Biochemist: A glutamate on a target loop sits among side chains from both binder helices and the loop between them. The target is a eumalacostracan small nuclear ribonucleoprotein E, and the binder is a 93-residue minibinder.

Target sequence: MSYAGKPKVQKVMVQPINLIFRYLQSRARVQVWLYENQNLRIEGHIIGFDEYMNVMLDQAEEVHMKKGTRKTVGRILLKGDNITLIQNSNPEIDVSGGL

Starting binder: SEKEKIIEEIGEEFMELAKKIRKVYERHGIEAPPVTVSADDGGEKQMLLTFLEKKKKQLKDVLKENKGNKELQKELKEFLKEVKKLIKKLKKQ

Computed backbone of the complex, before any changes:
Amino acid sequence: MSYAGKPKVQKVMVQPINLIFRYLQSRARVQVWLYENQNLRIEGHIIGFDEYMNVMLDQAEEVHMKKGTRKTVGRILLKGDNITLIQNSNPEIDVSGGL
Amino acid sequence: SEKEKIIEEIGEEFMELAKKIRKVYERHGIEAPPVTVSADDGGEKQMLLTFLEKKKKQLKDVLKENKGNKELQKELKEFLKEVKKLIKKLKKQ
């Protein structure tokens, strides 16, 4: 498994699928952590996802963690293989939601 | 709640099944768009049911389009049985 660039480790596995359903249903603004770049997170509203955890975000922003800056990027698709973690952009609410 | 736990378990089983189906499609050169859900599909149970029903239809369509491929027929018929089982289990919730 050394070609095609696929990682050897499963990626989107830290969240129950029901939590993702709730984010979608509530139109929550979420922050998405990426395997490829730990200095960059993508923040936006989930508007849909597929069986492979590819996630469509609307009104999305690049969040540059080192600089502390944001860049609006609009509607984007995030590939499930690059997603480490999806969390509510206000994590205090998400924590009280019963993990 | 117990209902929420069962729905979550069905969802996790579906996601694992989708991965297995994907591998079979790749081995046989089958291109099928992944099934999707959106907020318009309702709550957690309805979103999951939408996933399962769409996958059931996709499997049936691929089986119909590939009748001459006996290995694929065998493999996808087993997956179709698993999807139908999950649908029945979910509808009881």

How does the binder sit?

Structural biologist: Its first helix lies against the target's I17, N18, Y52, M53 and that glutamate, E51. Its loop runs along the target's F49 and D50, and its second helix covers the target's helical F21, L24 and Q25. All structures and outcomes here are computed, and none comes from an assay.

Biochemist: With the start as the current lead, what do R22I and M47K do to the binder?

Structural biologist: Predicted affinity decreases sharply, and the complex has no reliable placement. Binder R22 originally rests on target Y52, and binder M47 on target F21, L24 and Q25. Charge may suit that largely nonpolar patch poorly, but either edit could be responsible.

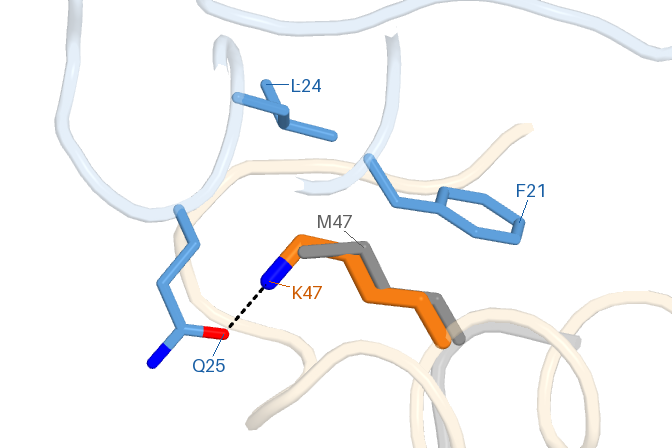
M47K beside target F21, L24 and Q25, with the old side chain gray, the new one orange and target residues blue. The close-ups each come from a single predicted structure, whose polar contacts are dashed; the text follows the consensus of the predictions, so the two can differ.

Biochemist: What about E8F and F51L, one in each helix?

Structural biologist: Predicted binding is greatly reduced. Binder position 8 still touches target N18. Binder F51 spans target F21, F49, D50 and E51, whereas leucine reaches only F21, so the smaller side chain probably leaves a gap.

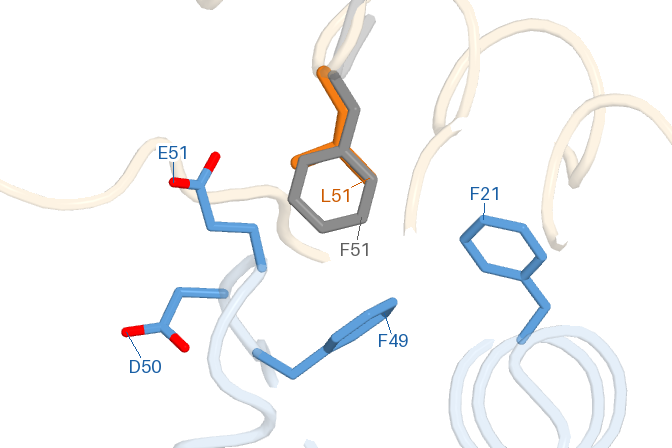
F51L with target F21, F49, D50 and E51.

Biochemist: And E44S with K55R, in the second helix?

Structural biologist: Predicted affinity decreases. Serine keeps target F21 and hydrogen-bonds to target N18, but gives up the salt bridge to target R22. Arginine preserves the bridge to target E51, although binder F51 loses touch with that residue. The cause is unclear.

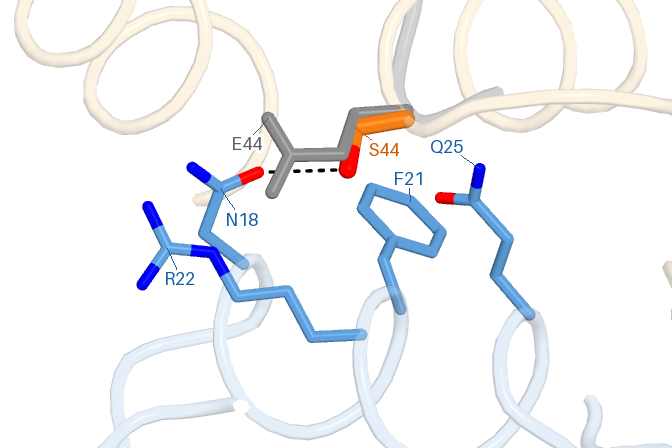
E44S with target N18, F21, R22 and Q25.

Biochemist: How do M15F and A18N fare in the first helix?

Structural biologist: There is a large decrease in predicted affinity. Binder M15 touches target I17, E51 and M53, and phenylalanine misses M53. Asparagine, like alanine, meets target E51. Either replacement may be too bulky here.

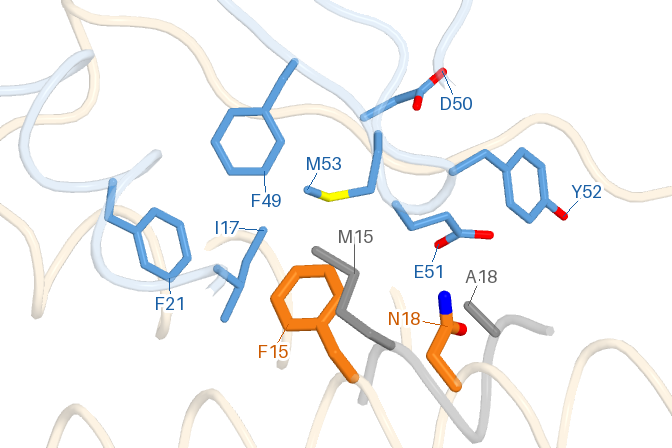
M15F and A18N near target I17, E51 and M53.

Biochemist: Suppose E12L and F14L go in together?

Structural biologist: Predicted binding is much reduced. Binder E12's hydrogen bond to the target I17 backbone gives way to a glancing contact, and leucine at 14 loses the ring's hold on target E51. Binder A18 gains target Y52, apparently too little compensation.

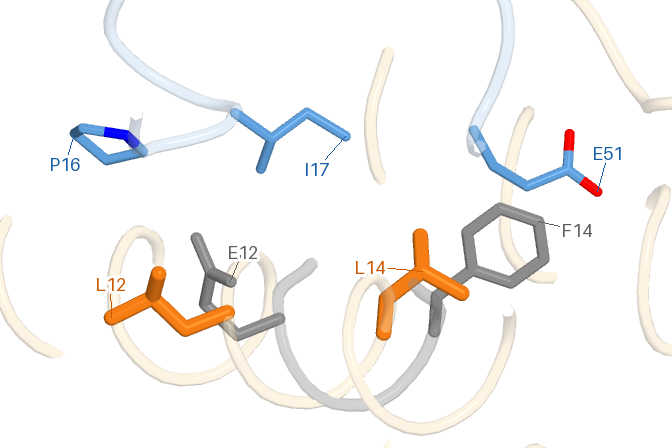
E12L and F14L with target P16, I17 and E51.

Biochemist: What happens with E8K and E44P?

Structural biologist: Predicted affinity increases, making this the current lead. Lysine adds target P16 to the N18 contact. Proline keeps target F21 while giving up N18 and R22. Binder A39 now touches target R27, and binder D40 forms a salt bridge with it. Proline may steady the start of the second helix, though the edits share the credit.

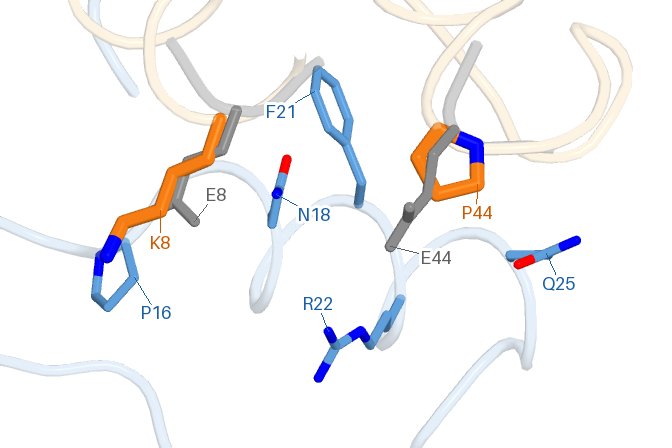
E44P and E8K with target P16, N18, F21 and R22.

Biochemist: On that background, what do F14N and R22L give?

Structural biologist: Predicted binding is heavily reduced. Leucine still meets target Y52, but asparagine cannot sustain the contact with target E51, perhaps for lack of reach. Binder E4 also loses a hydrogen bond it makes to target N18 in the current lead.

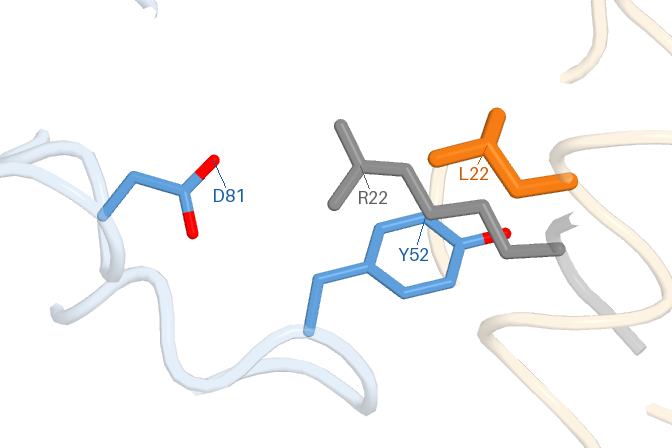
R22L with target Y52 and D81.

Biochemist: And E4K with M15Y?

Structural biologist: Predicted affinity decreases steeply. Lysine drops the bond to target N18, and tyrosine keeps target M53 but loses I17 and E51, suggesting an awkward fit for the ring. Binder P34 gains target E51, while binder A39 loses target R27.

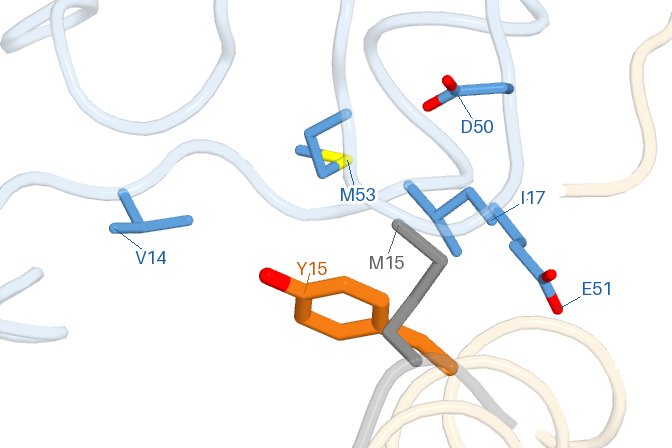
M15Y with target I17, E51 and M53.

Biochemist: What comes of A18V and the loop edit V35I?

Structural biologist: Predicted binding is reduced. Valine adds target Y52 to its E51 contact, and isoleucine retains the backbone bonding to E51. However, binder E4, F14 and D40 lose target N18, E51 and R27, respectively. The extra bulk may shift the binder.

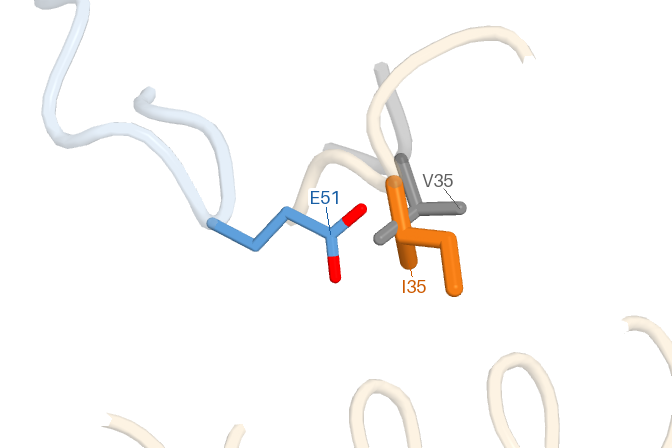
V35I with target E51.

Biochemist: How about K8I and S38L?

Structural biologist: They bring a large decrease in predicted affinity. Isoleucine keeps target N18 but loses P16, and leucine only grazes target I47 and G48. Binder A39 trades target R27 for a backbone bond with I47, hinting at a displaced loop.

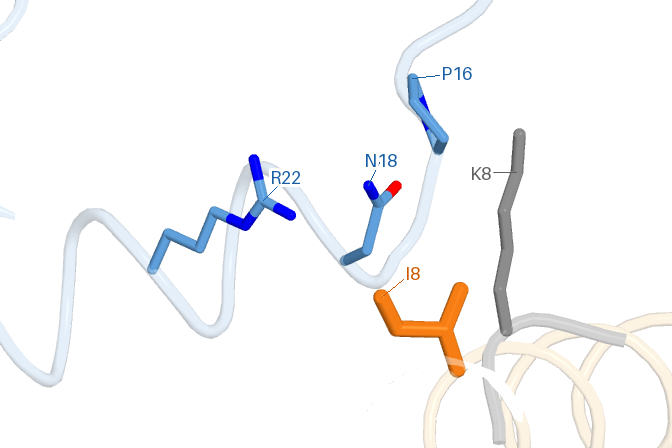
K8I with target P16, N18 and R22.

Biochemist: What does the design with M15W and V37I show?

Structural biologist: Predicted binding is strongly reduced. Tryptophan adds target F49 to methionine's partners, and isoleucine adds target F21 and L24 while staying paired with F49. Binder E4 loses target N18. The richer packing does not explain the result, though crowding is possible.

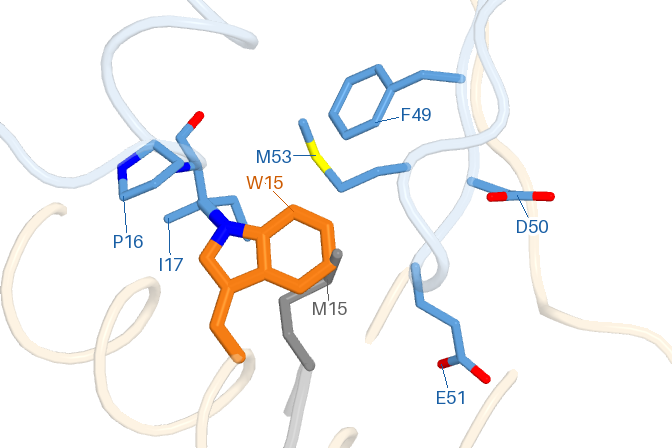
M15W with target I17, F49, E51 and M53.

Biochemist: And E12Y alongside A18R?

Structural biologist: Predicted affinity decreases greatly, and the binder's placement becomes uncertain. In the current lead, binder E12 only brushes target I17, while binder A18 sits against target E51. Arginine complements that glutamate's charge but may not fit.

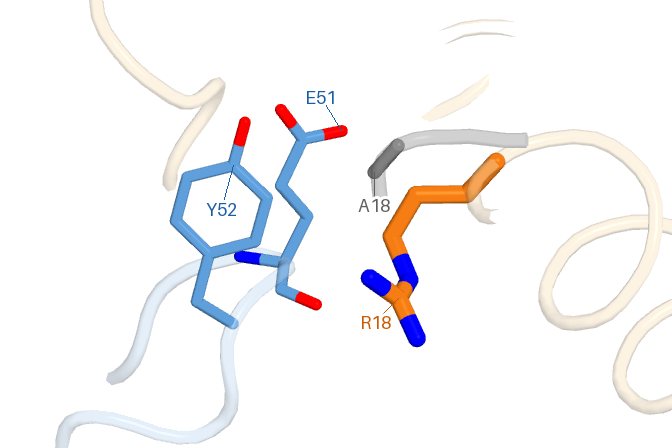
A18R with target E51 and Y52.

Biochemist: Where do K8Q and M15L take it?

Structural biologist: Predicted binding is improved, and this becomes the current lead. Glutamine keeps target P16 and hydrogen-bonds to the backbone of target I17 and N18, plausibly using its amide to satisfy exposed main-chain groups. Leucine keeps target I17, E51 and M53 with a less flexible side chain. Binder P34 gains target E51, and binder E4 loses its N18 bond. Neither edit is tested alone.

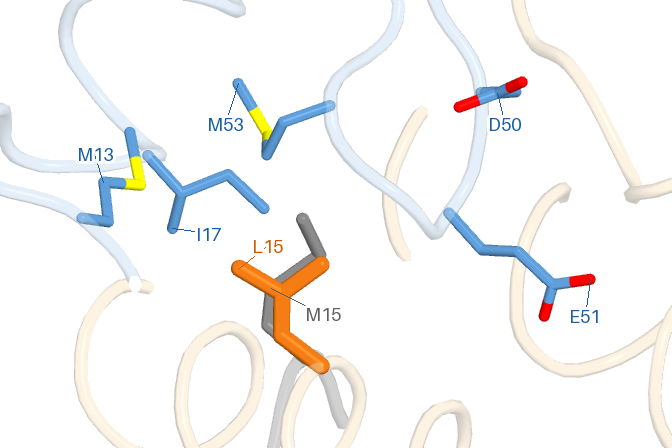
M15L with target I17, E51 and M53.

Biochemist: From there, what about K19R and V37A?

Structural biologist: Predicted affinity decreases markedly. Binder position 19 makes no lasting contact either way. Alanine retains the backbone bond with target F49 but loses valine's packing against it, the likelier cost.

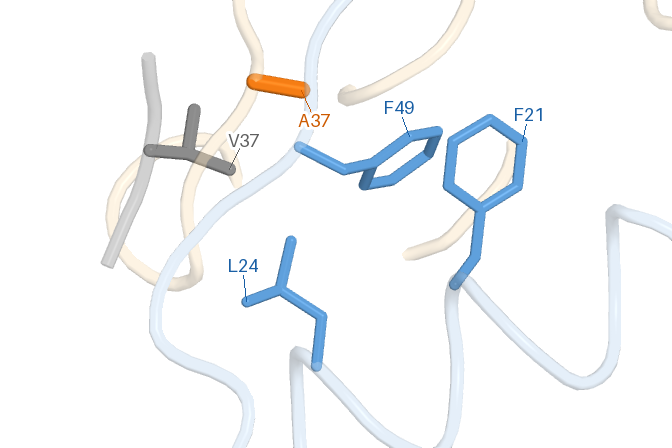
V37A with target F21, L24 and F49.

Biochemist: What if A39V accompanies P44E, restoring the starting glutamate?

Structural biologist: Predicted binding is substantially reduced. Valine keeps target L24 but loses R27. Glutamate keeps target F21 and recovers the salt bridge with target R22, so that bridge seems insufficient to offset the valine, the missing proline, or both.

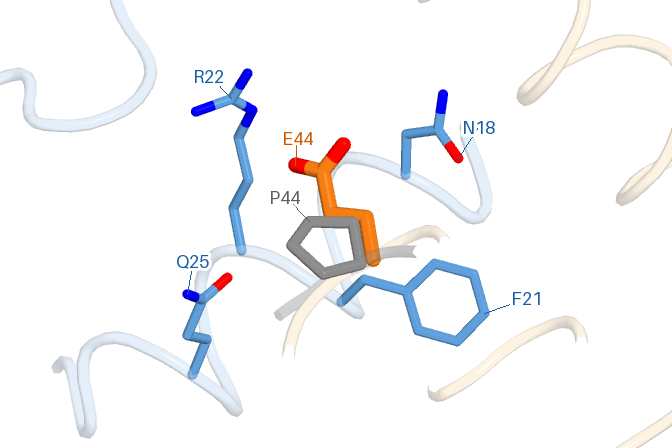
P44E with target N18, F21, R22 and Q25.

Biochemist: And F14H with A39Q?

Structural biologist: Predicted affinity decreases. Histidine replaces packing on target E51 with a hydrogen bond, while glutamine keeps target L24 and R27 and hydrogen-bonds to R27. These bonds may not repay the cost of taking polar groups out of water.

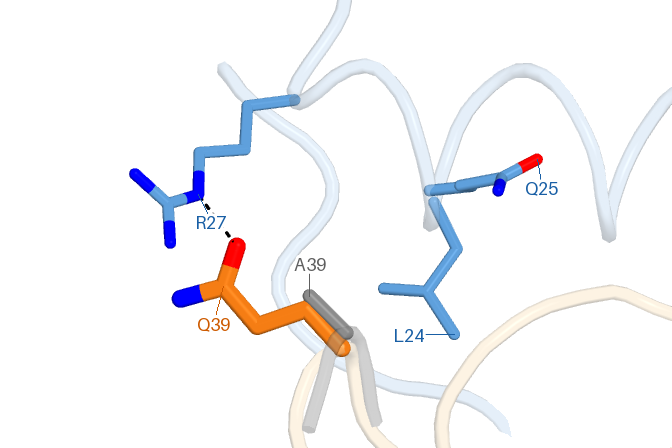
A39Q with target L24, Q25 and R27.

Biochemist: How do Q8M and M47W compare?

Structural biologist: Predicted binding is far reduced. Methionine touches target N18 and F21 but cannot make glutamine's hydrogen bonds. Tryptophan keeps target F21, L24 and Q25, yet binder F51 loses F21, perhaps displaced by the large ring. Binder E4 also loses a salt bridge to target R22, and binder A39 shifts from target R27 to I47.

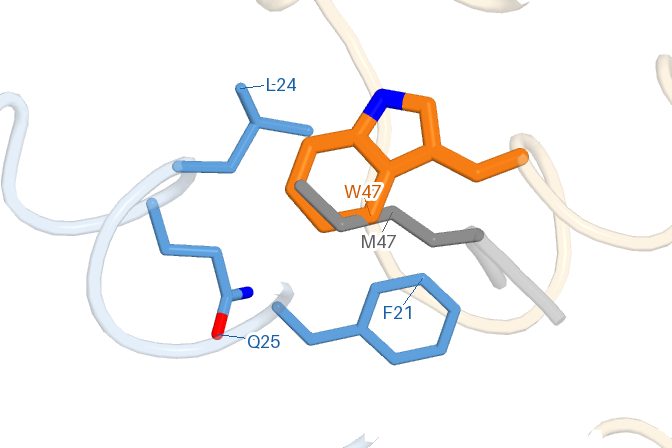
M47W with target F21, L24 and Q25.

Biochemist: What follows from F14D and S38G?

Structural biologist: Predicted affinity decreases by a wide margin. Aspartate loses the contact with target E51, whose like charge may repel it. Glycine skims target L24, I47 and G48 as serine does, but could loosen the loop.

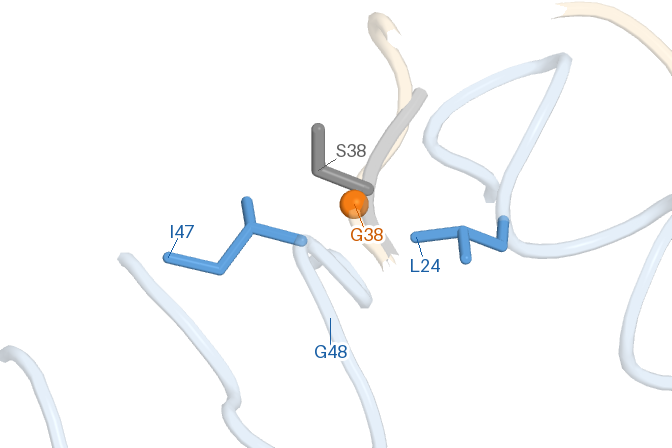
S38G with target L24, I47 and G48.

Biochemist: And A18R paired with A39L?

Structural biologist: Predicted binding is severely reduced, with no trustworthy model of the complex. Both alanines lie against the target, position 18 at E51 and position 39 at L24 and R27. Both designs carrying A18R lose a dependable placement, which casts suspicion on arginine without isolating it.

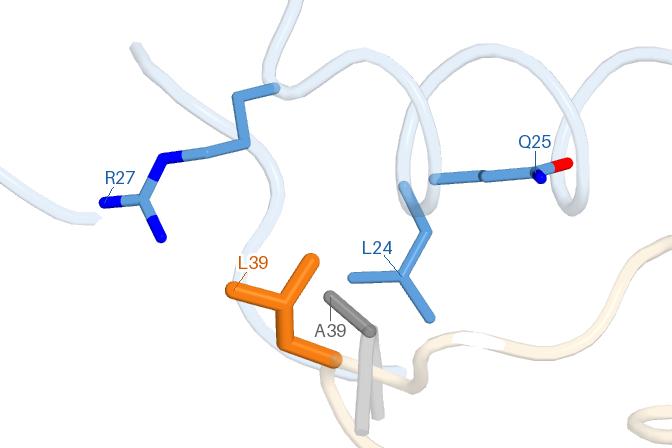
A39L with target L24, Q25 and R27.

Biochemist: Which design is best overall?

Structural biologist: The one carrying E8Q, M15L and E44P relative to the start. Its predicted binding is improved, and its interface is modelled with confidence.

Final binder: SEKEKIIQEIGEEFLELAKKIRKVYERHGIEAPPVTVSADDGGPKQMLLTFLEKKKKQLKDVLKENKGNKELQKELKEFLKEVKKLIKKLKKQ

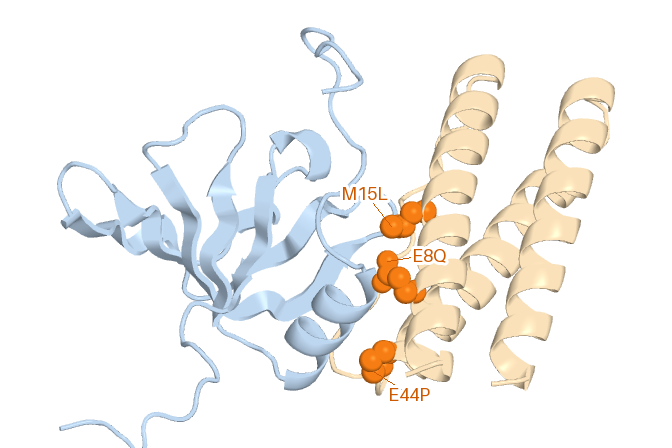
The final complex, with the target pale blue, the binder pale orange and side chains that differ from the start as orange spheres.

Biochemist: So what does this target want from a binder?

Structural biologist: The predictions favor a close fit around target E51 and F21. Around E51, that means an aromatic F14, an aliphatic L15, a small A18 and a positive K55 on the binder, with binder F51 spanning across to F21. Binder P44, M47 and L48 give F21 further nonpolar cover.

In the binder loop, V35 and V37 pair their backbones with target E51 and F49, with valine the favored size at both, and a small A39 fits against target L24 and R27. At the edges, binder Q8 offers an amide to the target backbone at I17 and N18, and binder R22 lies on target Y52.

Because the edits come in pairs, individual preferences remain inferences. Still, the predictions favor avoiding aromatic rings at binder position 15, larger residues at 18 and 39, lysine or tryptophan at 47, and smaller side chains at 14, 37 and 51.